Shaping a nanobody against a Streptomyces regulator

The target is a helix-turn-helix transcriptional regulator from an unclassified Streptomyces, possibly just one domain of it: MPRTFSGPALRTARRSAGLTVPELAAAVGRSQWTIYRTEQGRVPVPVDLADALAEAVNVQLEALLYADPLAVVA

The starting binder is a nanobody: QVQLVESGGGLVQAGGSLRLSCAASGFSSSTAIMYWYRQAPGKEREWVAAIILRNDITRYADSVKGRFTISRDNAKNTVYLQMNSLKPEDTAVYYCNVNVSIDEYESESYWGQGTQVTVSA

Here is the predicted structure of the unmutated complex.
């Protein structure tokens, strides 16, 4: 299974960066509606948008993905 | 009350430069996004550049990348558009726009009156 983008993780990261939804939308060149729906997990997130979001909120992309459910903790 | 005042427009020959200014007041600069738009005669208004005032992230329309630079003076709540290598097709009324966050999700948008830029061949 491909790893799934986590809307809740994005919201948390955006809030930690001190950005409003309008500000994040402007930073990645998308509508405020797109960001709002992305944080709610209601839309698929293309790779290019996911990368832009991670950069804008200053985290590694991995911080915005759900953990791999089959991963074995070492 | 939010107020935007553009200045710096004028007549310039192709290849020349102009610097536009937008003096903004009546809002907190930490929650705003400043934009430049332009509208040529007979065309729809088009986005030119943006700067997020919280973190200075900038974005540009493809038609102006490498020639235009948006910047700001944090102390004066003023945004600039440095326009270099101007072409006749850059001729337009240039508008300043500010989008001010009301809260985490919502915002309001305000427009200036515009300043004319004319680039002669």
């Amino acid at each position: 299974m491909p790893r799934t983008f986590s809307g809740p993780a994005l919201r948390t990261a955006r809030r930690s960066a001190g950005l409003t939804v309008p500000e994040l939308a402007a930073a990645v060149g998308r509508s405020q509606w797109t960001i709002y729906r992305t944080e709610q997990g209601r839309v698929p997130v293309p790779v290019d948008l996911a990368d832009a979001l991670a950069e804008a909120v200053n985290v590694q992309l991995e911080a915005l993905l759900y953990a791999d459910p089959l991963a074995v903790v070492a | 009350q939010v107020q935007l005042v553009e200045s710096g427009g004028g007549l310039v020959q192709a290849g020349g430069s102009l610097r536009l200014s937008c003096a903004a007041s009546g809002f907190s600069s930490s929650t705003a996004i400043m934009y430049w738009y332009r509208q040529a005669p007979g065309k729809e208004r088009e986005w030119v550049a943006a700067i997020i005032l919280r973190n200075d992230i900038t974005r540009y329309a493809d038609s102006v990348k490498g020639r235009f630079t948006i910047s700001r003076d944090n102390a004066k709540n003023t945004v600039y558009l440095q326009m270099n290598s101007l072409k006749p097709e850059d001729t337009a009324v240039y508008y300043c726009n500010v989008n001010v966050s009301i809260d985490e999700y919502e915002s309001e948008s305000y427009w200036g009156q515009g300043t004319q830029v004319t680039v002669s061949a």

Every structure and binding outcome here comes from computer modelling rather than measurement. Numbering runs sequentially along each chain and follows no antibody scheme.

The binder's CDR1 and CDR2 loops lie against the target helix carrying Pro22, Glu23, Ala26 and Ala27, with binder Arg54 forming a salt bridge to Glu23. In CDR3, Ser101, Tyr105 and Ser107 hydrogen-bond to target Thr20, Arg15 and Gln32 respectively, while Glu104 pairs with target Arg14 and Arg15. Each trial mutates the incumbent, the best binder so far, and is compared with it.

Is predicted binding preserved in the Ile57Pro + Arg59Ala + Tyr105Phe variant? No, it is reduced, and the model cannot place the binder confidently. In the starting CDR2, Ile57 and Arg59 rest on target Ala27. Proline restricts the backbone, alanine has little reach, and phenylalanine lacks the hydroxyl that Tyr105 offers target Arg15, so any of the three could contribute.

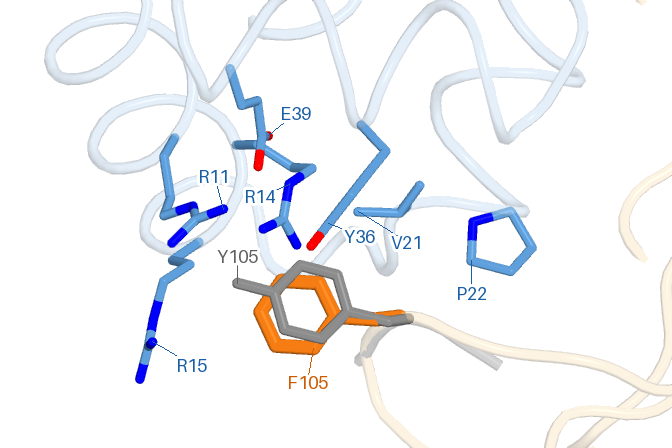
Tyr105Phe near target Arg15, Val21 and Tyr36, with the old side chain gray, the new one orange and target residues blue. The close-ups each come from a single predicted structure, whose polar contacts are dashed; the text counts only contacts that most of the models share.

Is the predicted effect of Thr31His + Ile52Leu on affinity positive, negative or null? Positive, and this variant becomes the incumbent. In CDR1, Thr31 only grazes target Glu23, whereas the longer histidine hydrogen-bonds to it and lies against target Thr20. Leu52 keeps the isoleucine's contacts with target Glu23, Ala26 and Ala27. Binder Arg54 loses its salt bridge to Glu23. Histidine looks the likelier source of the gain, though this trial does not separate the two.

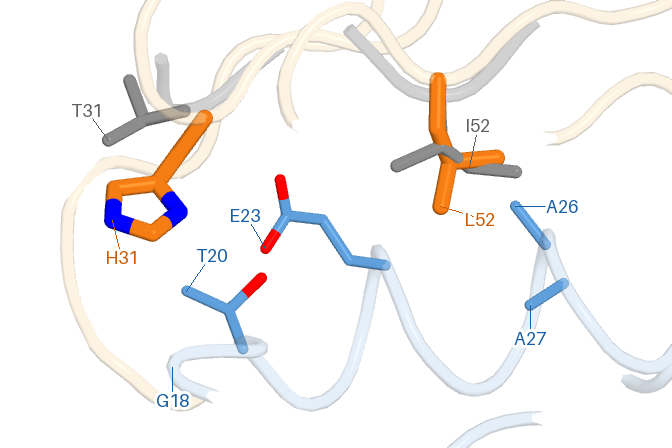
Ile52Leu and Thr31His beside target Thr20, Glu23, Ala26 and Ala27.

What is the modelled binding consequence of His31Arg + Asn55Met? Reduced binding. Arg31 forms a salt bridge with target Glu23 and a hydrogen bond to the target backbone at Gly18, but gives up the histidine's fit against Thr20. In CDR2, Met55 settles on target Leu19, which asparagine only brushes, and Arg54 regains its salt bridge. Close fit may matter more here than extra charge pairing.

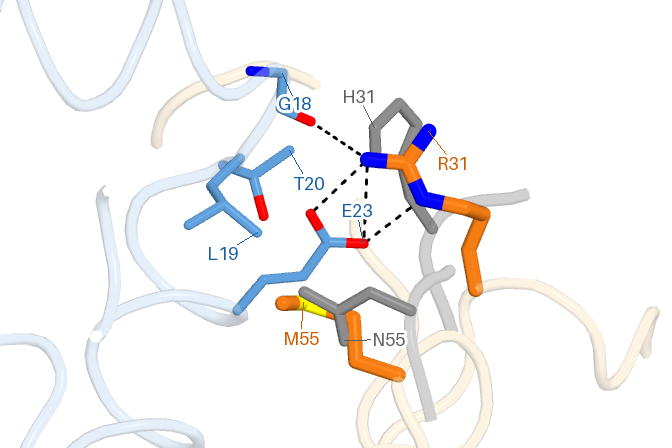
His31Arg and Asn55Met with target Gly18, Leu19, Thr20 and Glu23.

Is Ala32Lys + Glu104Arg predicted to favour binding or disfavour it? It strongly disfavours it, leaving no reliable pose. Binder Ala32 has little contact with the target, but Glu104 pairs with target Arg14 and Arg15. An arginine there would face two like charges, a plausible cause of the loss, although the bulkier Lys32 may share the blame.

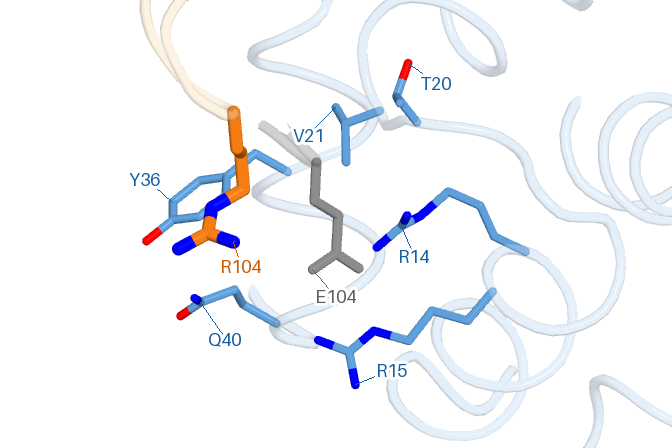
Glu104Arg, laid onto the earlier design's pose, near target Arg14 and Arg15.

Is the Arg54Asp + Asp103Leu + Glu104Asp variant expected to bind more tightly than the incumbent? No, binding is predicted to be much weaker. Binder Arg54 hydrogen-bonds to the target backbone at Gly18; aspartate loses that bond and brings a negative charge close to target Glu23, which probably repels it. Leu103, like the aspartate it replaces, hardly meets target Thr20. Asp104 keeps both salt bridges, though it no longer packs against the target arginines.

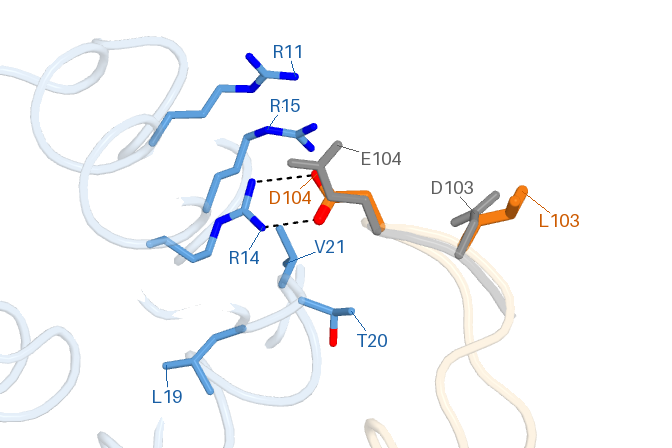
Glu104Asp and Asp103Leu near target Arg14, Arg15 and Thr20.

Does modelled binding survive Ile33Thr + Asn99Glu + Glu104Asp? Yes, it is essentially preserved, and the incumbent stays. Thr33 keeps contact with target Ala26 but loses Glu23, while Glu99 gains a hydrogen bond to target Gln32. Asp104 again holds both arginines and the backbone hydrogen bond to target Val21. The shorter acid thus seems tolerable, which points to the other mutations in the previous trial.

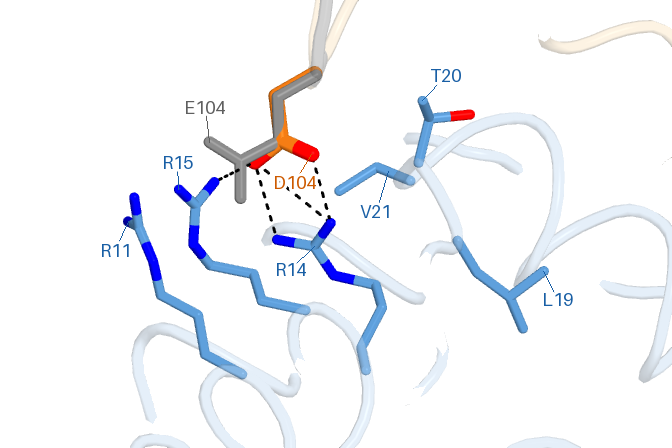
Glu104Asp with target Arg14, Arg15 and Val21.

Is the computed effect of Ile33Tyr + Tyr105Ile positive, negative or null? Strongly negative. Tyr33 adds target Pro22 to the isoleucine's contacts, but Ile105 only skims the target, losing the tyrosine's hydrogen bond to Arg15 and its packing against Val21 and Tyr36. Binder Ser107 also lets go of target Gln32. A short, branched side chain probably cannot replace the ring and hydroxyl, and bulk at 33 may be unhelpful too.

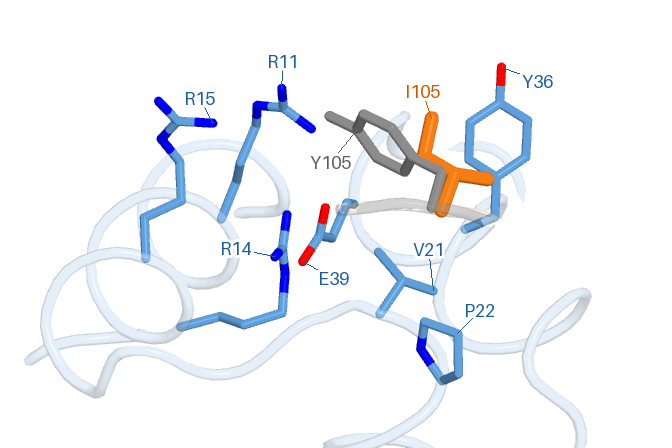
Tyr105Ile among target Arg15, Val21, Pro22 and Tyr36.

What does Asn99Asp + Glu106Pro mean for predicted binding? Greatly reduced binding, with no trustworthy placement. Both original CDR3 residues make only glancing contact near target Pro22, so lost contacts explain little. Proline may distort the loop, or aspartate may suit position 99 poorly, although a variant with glutamate there holds its own.

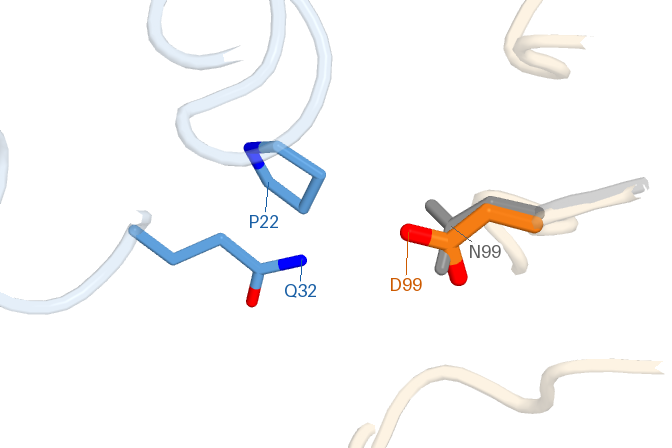
Asn99Asp, laid onto the earlier design's pose, near target Pro22 and Gln32.

Does Ile33Ala + Tyr35Gly + Arg59Ile favour or disfavour modelled binding? It favours it, and all three mutations pass into the new incumbent. Ile59 keeps target Ala27 and trades the arginine's contacts at Val28 and Gly29 for Ala52 and Ala56, a nonpolar patch suited to a hydrophobic side chain. Ala33 and Gly35 contribute little or no contact, yet binder Trp47 now reaches target Val28 and Gly29, and binder Ala50 meets Ala27. Trimming CDR1 may let this face settle closer, but the credit belongs to the set.

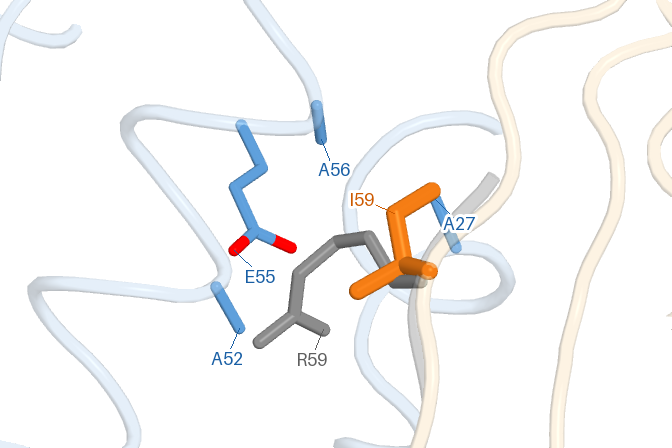
Arg59Ile, with the old binder laid onto the new pose, near target Ala27, Ala52 and Ala56.

Does the model have His31Asp + Ser101Glu binding more tightly than the incumbent? No, predicted binding is far weaker and the pose is uncertain. Binder His31 and Ser101 both touch target Thr20, and they hydrogen-bond to Glu23 and Thr20 respectively. Two new acids so near the target's Glu23 would probably be repelled while sacrificing those bonds.

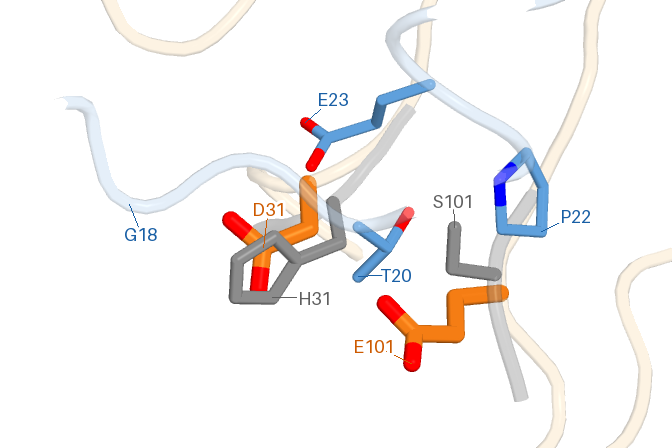
Ser101Glu and His31Asp, laid onto the earlier design's pose, near target Thr20 and Glu23.

Is binding expected to hold up with Ser101Asn + Asp103Leu? No, it falls sharply in the model, which finds no convincing pose. Asparagine can form hydrogen bonds, but may be too large for the serine's place against target Thr20. Binder Asp103 scarcely touches the target, yet both variants with leucine there fare badly, so it may help shape CDR3.

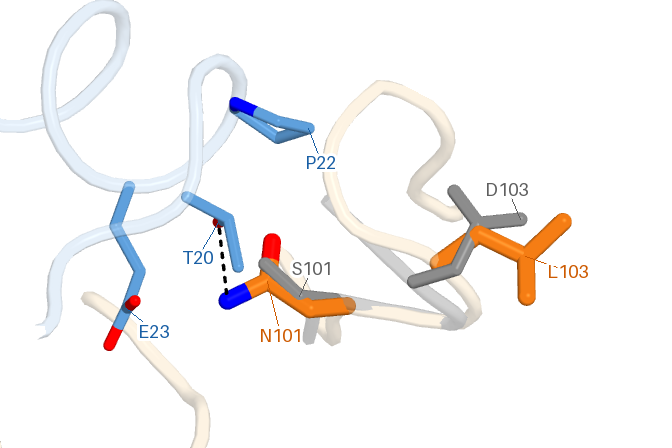
Ser101Asn and Asp103Leu beside target Thr20, Pro22 and Glu23.

Is the predicted effect of His31Asp + Leu52Ile + Ile59Arg positive, negative or null? Negative. Asp31 loses the hydrogen bond to target Glu23 and the contact with Thr20, and Ile52 also withdraws from Glu23. Arg59 gains a salt bridge to target Glu55 but leaves Ala56, while binder Ala50 parts from target Ala27. Even with Arg54 again paired to Glu23, salt bridges apparently do not repay the lost fit.

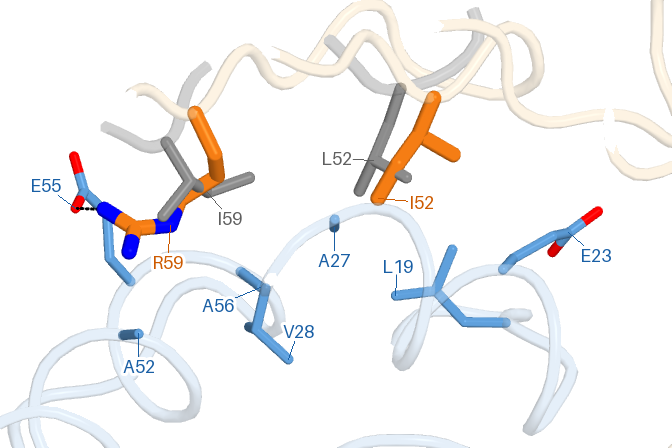
Ile59Arg and Leu52Ile with target Glu23, Ala27, Glu55 and Ala56.

What is the computed consequence of His31Asp + Ser107Asp? Much reduced binding, and the binder has no dependable pose. Ser107 normally lies against target Pro22 and hydrogen-bonds to Gln32, a spot that may not suit a charged group. However, every variant carrying Asp31 loses ground, so position 107 cannot be judged alone.

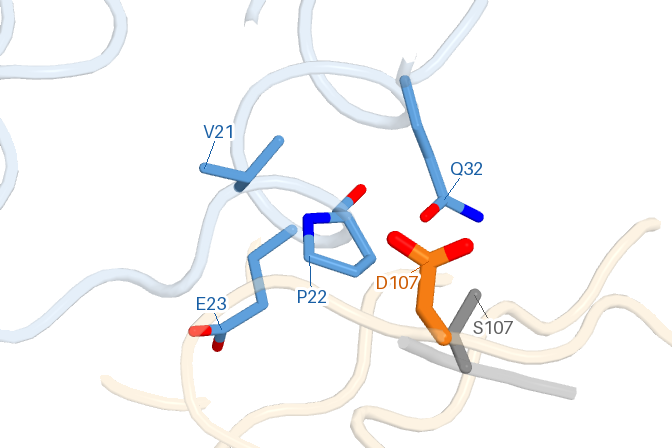
Ser107Asp, laid onto the earlier design's pose, near target Pro22 and Gln32.

Is Ile57Ser + Ile59Leu + Ser107Tyr modelled as favouring or disfavouring binding? It heavily disfavours it. Ser57 loses the isoleucine's contact with target Asn58, and Leu59 shifts from target Ala52 to Glu55. Tyr107 touches target Pro22 and Gln32 without the serine's hydrogen bond, and binder Tyr105 loses the bond it now makes to target Arg11. Several modest losses may be adding up.

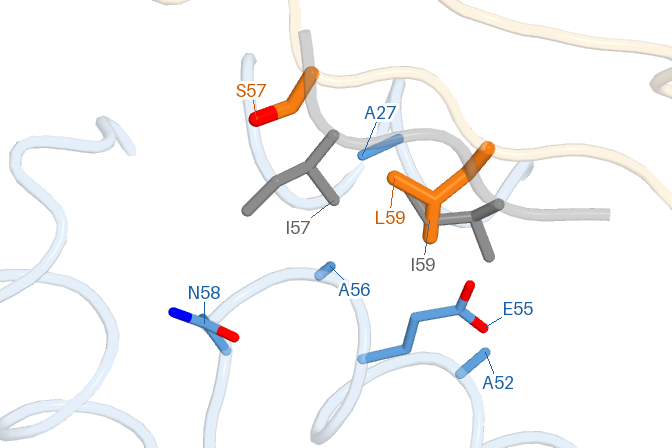
Ile59Leu and Ile57Ser near target Ala52, Glu55, Ala56 and Asn58.

Is the His31Tyr + Glu104Gly variant predicted to bind more tightly than the incumbent? No, modelled binding is far weaker, and its placement is doubtful. Glycine removes the acid that pairs with target Arg14 and Arg15 and probably loosens CDR3. Tyrosine may also be too large for the histidine's seat at target Thr20 and Glu23.

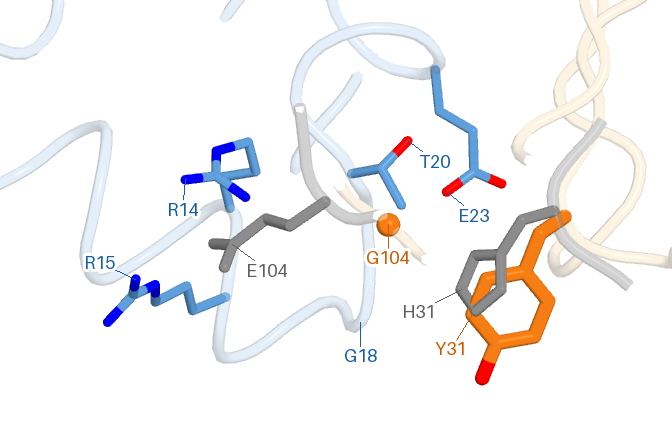
Glu104Gly and His31Tyr, laid onto the earlier design's pose, with target Arg14, Arg15, Thr20 and Glu23.

Is computed binding preserved with Ser101Arg + Tyr105His? No, it is greatly reduced, with no credible pose. Arginine probably crowds the serine's place at target Thr20, and histidine may be too short to copy the tyrosine's bond to target Arg11 while covering Val21.

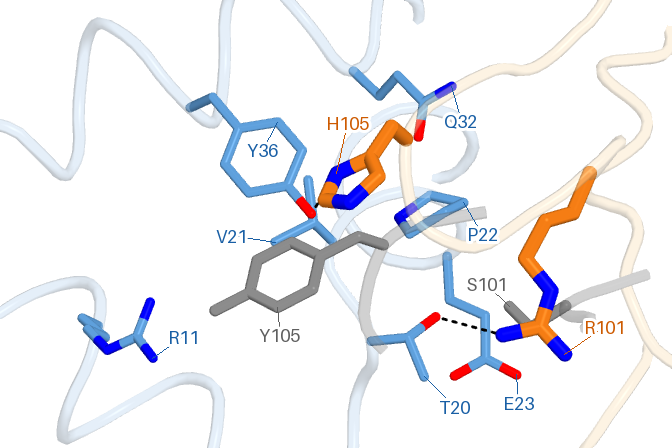
Tyr105His and Ser101Arg near target Arg11, Thr20 and Val21.

The best design overall carries Thr31His + Ile33Ala + Tyr35Gly + Ile52Leu + Arg59Ile. It is predicted to bind far better than the start, with moderate confidence in the modelled interface. Its sequence is: QVQLVESGGGLVQAGGSLRLSCAASGFSSSHAAMGWYRQAPGKEREWVAAILLRNDITIYADSVKGRFTISRDNAKNTVYLQMNSLKPEDTAVYYCNVNVSIDEYESESYWGQGTQVTVSA

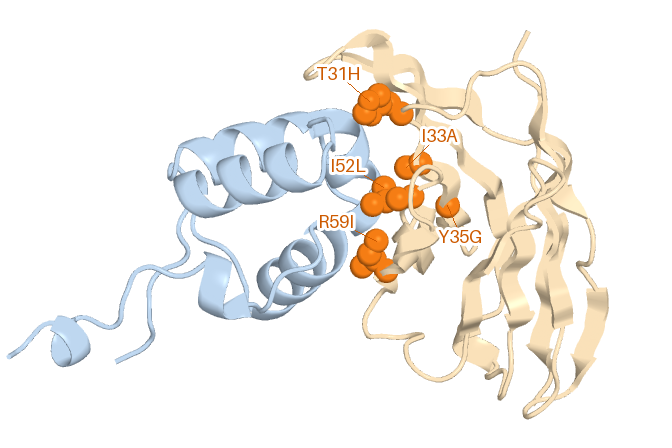
The whole final complex, with the target pale blue, the binder pale orange and side chains that differ from the start as orange spheres.

What does this target want from a binder? The predictions favour an acid at binder position 104 for target Arg14 and Arg15, tyrosine at 105 over target Val21, and small hydrogen-bonding serines at 101 and 107 for target Thr20 and Gln32. They favour histidine at 31 against target Thr20 and Glu23. Around target Ala27 and the neighbouring nonpolar surface, they favour hydrophobic Trp47, Leu52 and Ile59 on the binder, together with small residues at 33 and 35.

The predictions argue against acids at binder positions 31, 54 and 101 near target Glu23, losing the acid at 104, enlarging 101 or 107, and trading close packing for extra salt bridges. Because every trial combines mutations, each single-position preference remains an inference.